# Mutating a minibinder against a RelE/ParE family toxin

The target is a bacterial type II toxin-antitoxin system RelE/ParE family toxin.

Target sequence: MRPRHKYEVKIMPHATRSLKKLNRDRELLERIDREIQSLVENPRPQGCKKLRSSKHDNLYRLRVGDWRILYAIEDDKLIVLILEVVRRDSAYIDI

Starting binder sequence: GPERAEKKKFKAFIKRVDERLVNFKKEARRVRKRPGLSKKEIKRELDKLKRKIERQFKNLVKSFGYDPNEEKIKRVEFYVMAVVLFVIQAGDD

Predicted structure:
């Protein structure tokens, strides 16, 4: 049996800026952070979806309420990169 | 020194890349709002925008004199394409 692997979560600058905009909604921010940190133990939780790509087979998005988290899994390095955090009901992805 | 100049050049490159991503997102939004397009036609137009930003990124790499196979450039390319795919597939949810 293989032991369970733990991943390191790295939050990229654009995602950090998006998360800082959530400071006024502490409950939402804490919920998003909990889901991000749960990727340490399981980078492919129930509710994640793999993005379709001919070039990159490691892109996923995770739903947290009305929010979506774009992340990449690097299994060979045991790293999860948080790339973007956006709200689903936006007519366009907010920057 | 030459290291400081390289850091400034790379920051300028990243700023230009970011500007192209902002424009891509605006154009994708306009495509999705265009009246009279079928789901298939929207997908086709978004794929055109994807190819456009791919060309723009390659052109920026070349204009700044970077090697496209250099590690830091490959990382930027990865981020750009991840965001592009995310935007294109946002309507699939």
């Amino acid at each position: 049996m293989r032991p369970r692997h733990k991943y390191e979560v790295k939050i990229m600058p654009h995602a950090t800026r998006s998360l800082k905009k959530l400071n006024r909604d502490r409950e939402l921010l804490e919920r998003i952070d909990r889901e991000i940190q749960s990727l340490v133990e399981n980078p492919r939780p129930q509710g994640c979806k793999k993005l379709r790509s001919s070039k990159h087979d490691n892109l996923y998005r995770l739903r947290v309420g009305d929010w979506r988290i774009l992340y990449a899994i690097e299994d060979d390095k045991l790293i999860v990169l948080i790339l973007e955090v956006v709200r689903r009901d936006s007519a366009y992805i907010d920057i | 020194g030459p290291e400081r100049a390289e850091k400034k050049k790379f920051k300028a490159f990243i700023k230009r890349v970011d500007e192209r991503l902002v424009n891509f997102k605006k154009e994708a939004r306009r495509v999705r709002k265009r009246p009279g397009l079928s789901k298939k036609e929207i997908k086709r137009e978004l794929d055109k925008l994807k190819r456009k930003i791919e060309r723009q990124f390659k052109n920026l790499v070349k204009s700044f004199g970077y090697d496209p196979n250099e590690e830091k450039i490959k990382r930027v390319e990865f981020y750009v394409m991840a965001v592009v795919l995310f935007v294109i597939q946002a309507g699939d949810d």

All structures and binding changes here are computed predictions rather than measurements.

## A82 to R

The first mutant models A to R at position 82, which appears to impair binding severely. In helix 3, the binder's A82 rests against target L59. With arginine there, no reliable bound arrangement emerges, suggesting that a long, charged side chain does not fit this hydrophobic spot. The starting design remains the baseline, the best design so far.

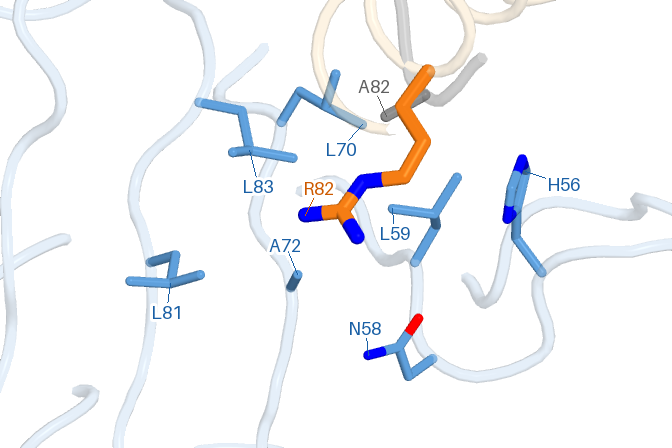
Binder A82 to R, with the old side chain gray, the new one orange and target residues, including L59 and L70, blue. Throughout, dashed lines are the polar contacts of just the one model drawn; the text follows the consensus of the predictions, so the two can differ.

## A82 to D, F86 to Y

Carrying A to D at position 82 and F to Y at position 86, the complex is predicted to be far less stable than the baseline. Binder F86 originally lies against target R61, R68, L70, E84, V86 and I93, but the mutant cannot be placed with confidence. Burying a charge beside target L59 may again be the problem, though the tyrosine could contribute.

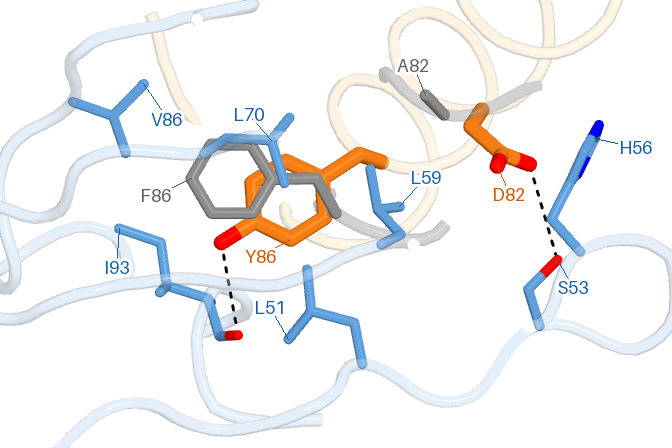
Binder F86 to Y and A82 to D, near target L59, L70 and V86.

## R32 to A, Y79 to F

With R to A at position 32 and Y to F at position 79, the binder's predicted hold is stronger. Binder R32 has no consistent partner, whereas A32 meets target Y92. Binder F79 keeps the tyrosine's contact with target L83 and adds H14. Shedding a charge and a hydroxyl may ease packing, and both mutations enter the baseline.

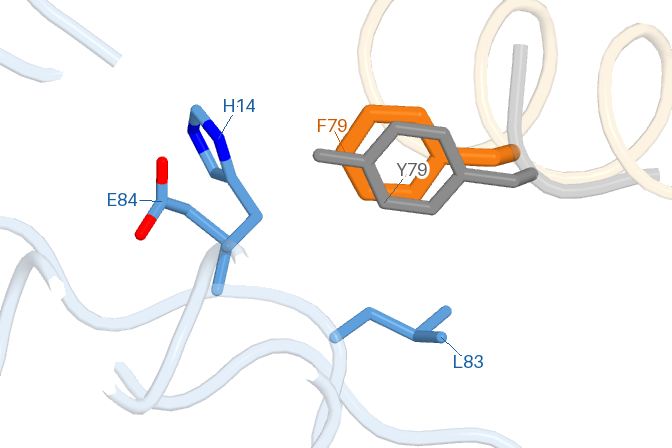
Binder Y79 to F, beside target H14, L83 and E84.

## R29 to Y, V83 to F, D92 to Q

Here R to Y at position 29, V to F at position 83 and D to Q at position 92 are examined. Predicted binding is greatly diminished. Binder F83 reaches target H14 and E84, but Y29 only grazes target Y92, where arginine lay against Y92 and I93. Salt bridges from binder D92 to target R52 and binder E77 to target K55 also disappear. These losses may outweigh the new aromatic packing.

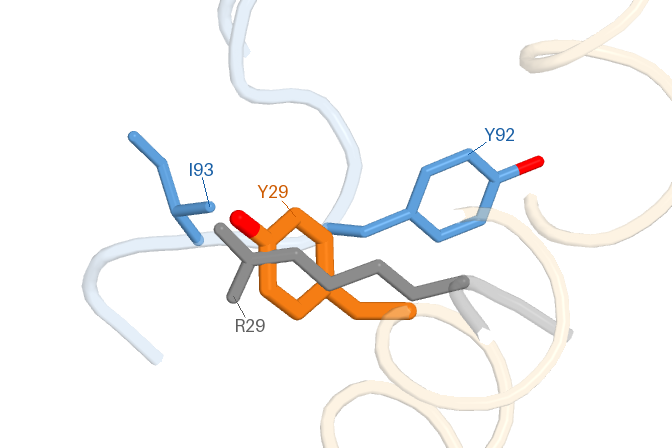
Binder R29 to Y, beside target Y92 and I93.

## M81 to E

This mutant models M to E at position 81, which appears to enhance binding. The methionine makes no lasting contact, while the glutamate forms a salt bridge with target K55 and a hydrogen bond to H56. The binder shifts, separating its A32 from target Y92 and its E77 from target K55. The new polar pairing plausibly more than compensates, and E81 joins the baseline.

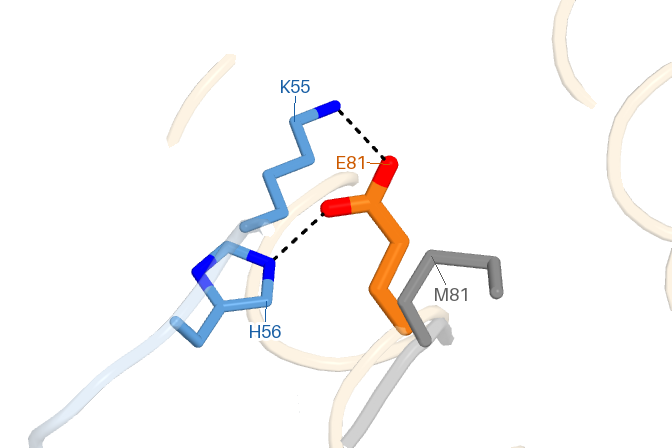
Binder M81 to E, beside target K55 and H56.

## K25 to E, A28 to I, I88 to W

Carrying K to E at position 25, A to I at position 28 and I to W at position 88, the modeled complex appears much less stable than the baseline. Binder K25 forms a salt bridge with target E84, so the reversal brings two negative charges together, a likely penalty. The larger I28 and W88 offer little in return, merely brushing target I93, although binder L85 gains contact with target L51, R52 and S53.

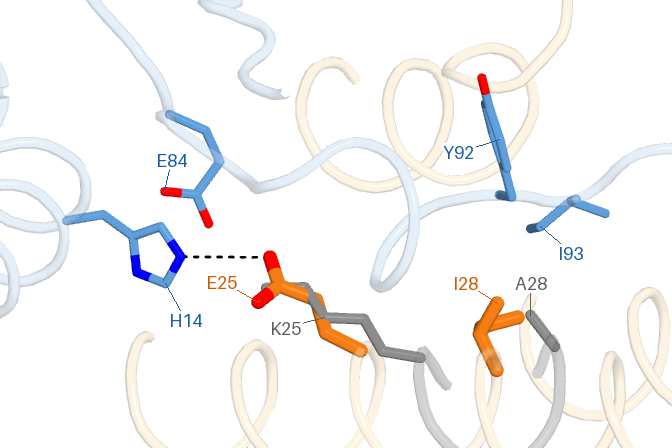
Binder K25 to E and A28 to I, near target E84 and I93.

## L46 to W, Q89 to E, D92 to V

With L to W at position 46, Q to E at position 89 and D to V at position 92, the predicted hold is far weaker. Binder W46 gains target A91 and I95, but target R52 loses both its backbone hydrogen bond with binder Q89 and its salt bridge with binder D92. Glutamate lacks glutamine's hydrogen bond donor and valine has no charge, which could explain those losses.

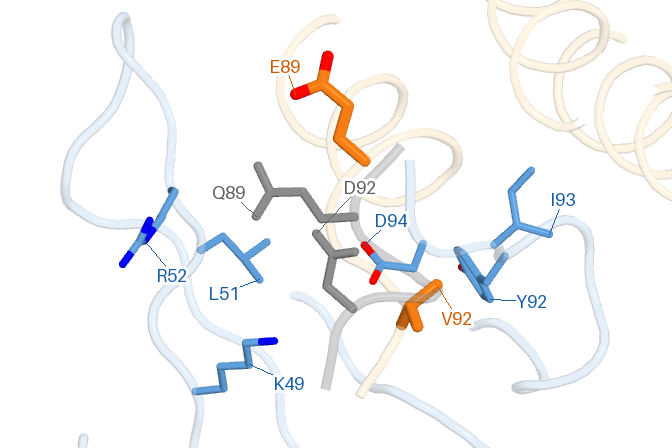
Binder D92 to V and Q89 to E, near target K49, R52 and Y92.

## R29 to I, Q89 to V

Here the mutations are R to I at position 29 and Q to V at position 89. Computed binding falls sharply. Binder I29 preserves contact with target Y92, but the V89 side chain cannot hydrogen bond to target R52 and only skims L51. Binder D92 also loses its salt bridge, so Q89 may help position it.

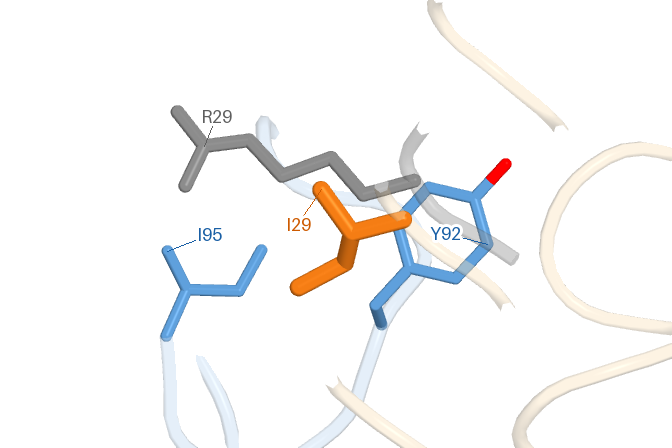
Binder R29 to I, beside target Y92 and I95.

## A32 to K, D92 to N

Modeled together, A to K at position 32 and D to N at position 92 appear to impair binding. Binder residue 32 moves from target I93 to Y92, while neutral N92 gives up the salt bridge with target R52. Asparagine is about the size of aspartate, which hints that charge matters here. Binder R75 also approaches target K77, a possible repulsion.

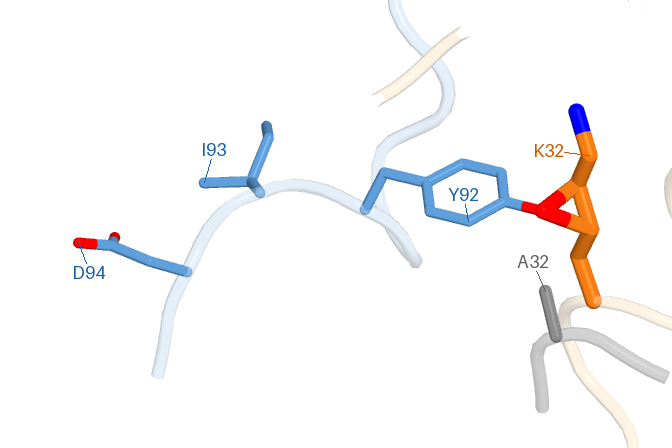
Binder A32 to K, beside target Y92, I93 and D94.

## R29 to N, F79 to M, E81 to W

Carrying R to N at position 29, F to M at position 79 and E to W at position 81, the complex is predicted to be less stable than the baseline. Binder N29 leaves target Y92, M79 adds target M12, and W81 spreads over target S53, K55, H56 and L59. The binder shifts and loses salt bridges to target K55, R52 and R61, which the broader packing apparently cannot replace.

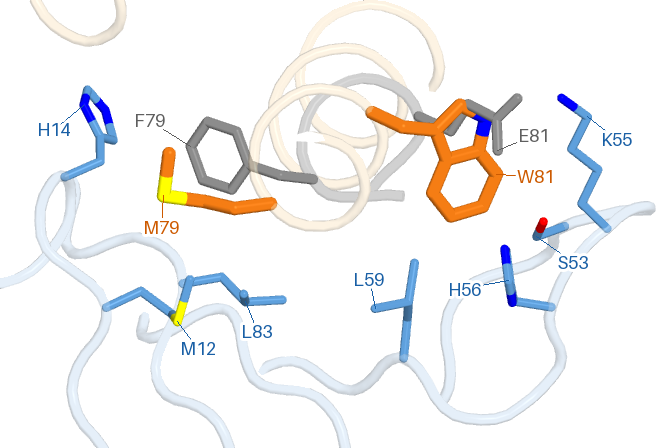
Binder E81 to W and F79 to M, near target M12, K55 and H56.

## R75 to N

With R to N at position 75, the predicted hold is essentially unchanged. Neither side chain engages the target consistently, which probably explains the tolerance. Binder A32 regains target Y92 without evident benefit, and the baseline keeps R75.

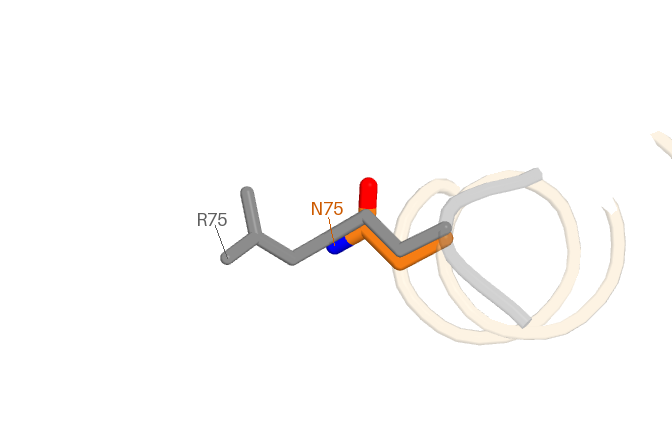
Binder R75 to N, with no target residue near enough to draw.

## K25 to F, D92 to H

Here K to F at position 25 and D to H at position 92 are examined. Predicted binding is diminished. Binder F25 trades the salt bridge with target E84 for packing against I93, and H92 lets go of target R52. The binder also shifts, drawing its F86 away from target E84. Either lost charge pair could contribute.

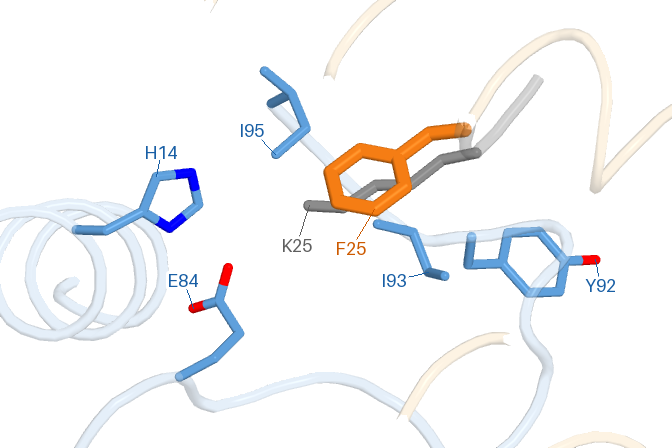
Binder K25 to F, near target H14, E84 and I93.

## D18 to S, V87 to I, Q89 to E

This mutant models D to S at position 18, V to I at position 87 and Q to E at position 89, which appear to impair binding greatly. Binder I87 reaches target Y92, but S18 drops a salt bridge with target R17. Replacing binder Q89 again coincides with losing both the hydrogen bond and the neighboring salt bridge to target R52, further suggesting an anchoring role.

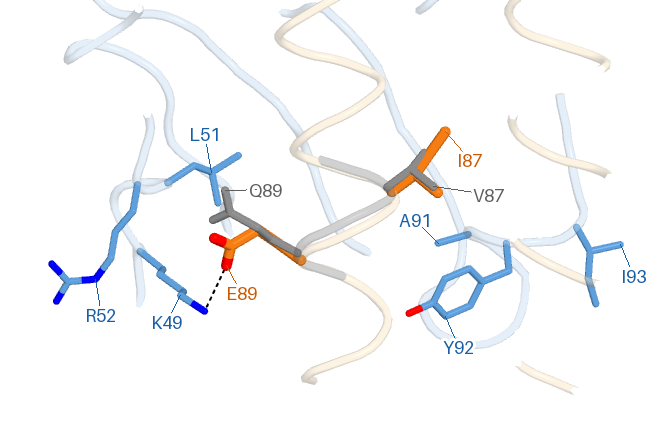
Binder Q89 to E and V87 to I, near target R52 and Y92.

## A32 to V, E77 to Q, F86 to V

Carrying A to V at position 32, E to Q at position 77 and F to V at position 86, the modeled complex appears far less stable than the baseline. Binder V32 loses target I93, and residue 77 remains peripheral. Binder V86 touches target L51 and L70 but gives up R61, R68, E84 and V86. A short, nonpolar side chain may serve this largely charged patch poorly.

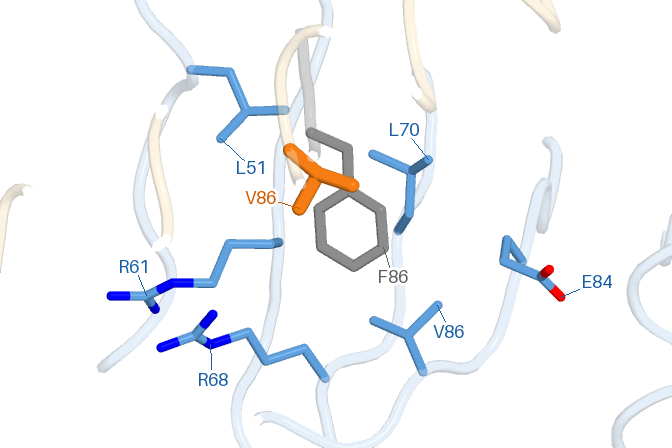
Binder F86 to V, among target L51, R61, R68 and L70.

## R29 to E, F78 to N, F86 to N

With R to E at position 29 and F to N at positions 78 and 86, the predicted hold is far stronger. Binder N86 keeps target L70 and hydrogen bonds to R61 and R68, where phenylalanine only packed. Its amide oxygen can accept hydrogen bonds from arginine, an option valine lacks. Binder N78 retains target L59 and A72 and exchanges H56 for L83, while E29 leaves target Y92.

The binder shifts, pairing its E71 with target K77 and losing the salt bridges made by its K25 and E81. The new hydrogen bonds are an appealing explanation, but no mutation is tested alone. All three enter the baseline.

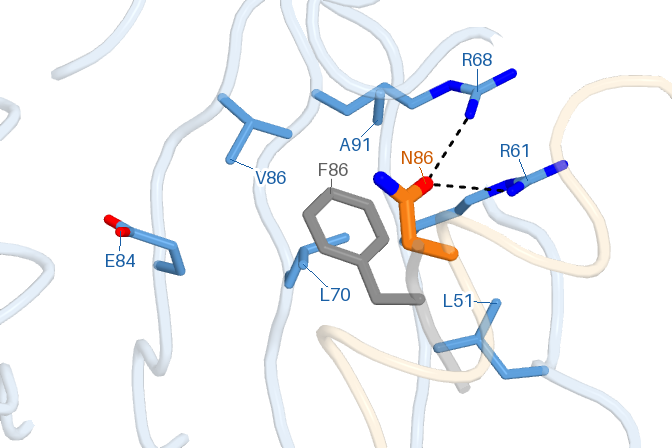
Binder F86 to N, among target R61, R68 and L70.

## A28 to V, S63 to K, N78 to W

Here the mutations are A to V at position 28, S to K at position 63 and N to W at position 78. Predicted binding is about the same. Binder V28 settles against target I93, residue 63 stays unengaged, and W78 adds target H56, N58, E74 and L81. The contacts do not explain why this extra packing brings no gain, and the baseline stands.

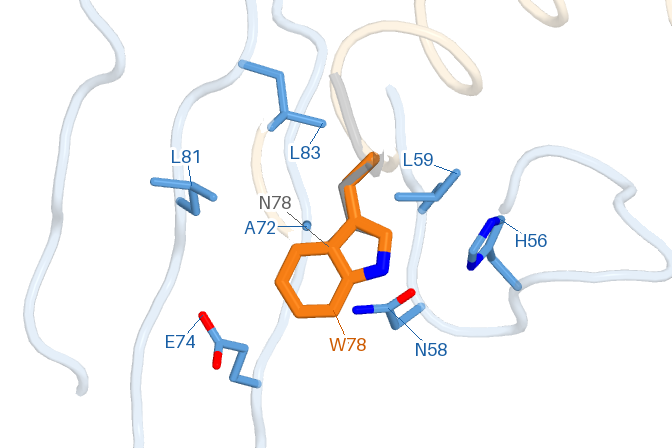
Binder N78 to W, among target H56, L59, E74 and L83.

## The resulting design

The best design, predicted to bind far better than the start, carries R to E at position 29, R to A at 32, F to N at 78, Y to F at 79, M to E at 81 and F to N at 86. Its interface is modeled with confidence.

Final binder sequence: GPERAEKKKFKAFIKRVDERLVNFKKEAERVAKRPGLSKKEIKRELDKLKRKIERQFKNLVKSFGYDPNEEKIKRVENFVEAVVLNVIQAGDD

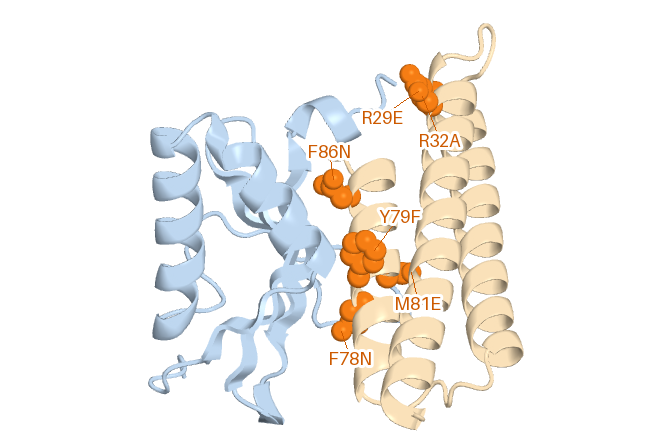
The final complex, with the target pale blue, the binder pale orange and mutated side chains as orange spheres.

## What the predictions favor

Helix 3 and the following loop carry most of the interface. The predictions favor binder Q89 for hydrogen bonding to the backbone of target R52, and acidic D92 for pairing with its charge. Every mutant replacing either fares worse, though always alongside other mutations. At binder position 86, the best design offers a small hydrogen bond acceptor to target R61 and R68.

Nearby, the predictions favor a small alanine at binder position 82, phenylalanine at 79 against target M12, H14 and L83, and glutamate at 81 beside target H56. That glutamate is the only gain shown in isolation, although its initial salt bridge does not persist. Binder position 78 appears to accept either asparagine or tryptophan.

The changes to avoid are a charge at binder position 82, valine at 86, an acid facing target E84, and added hydrophobic bulk that comes at the cost of polar contacts.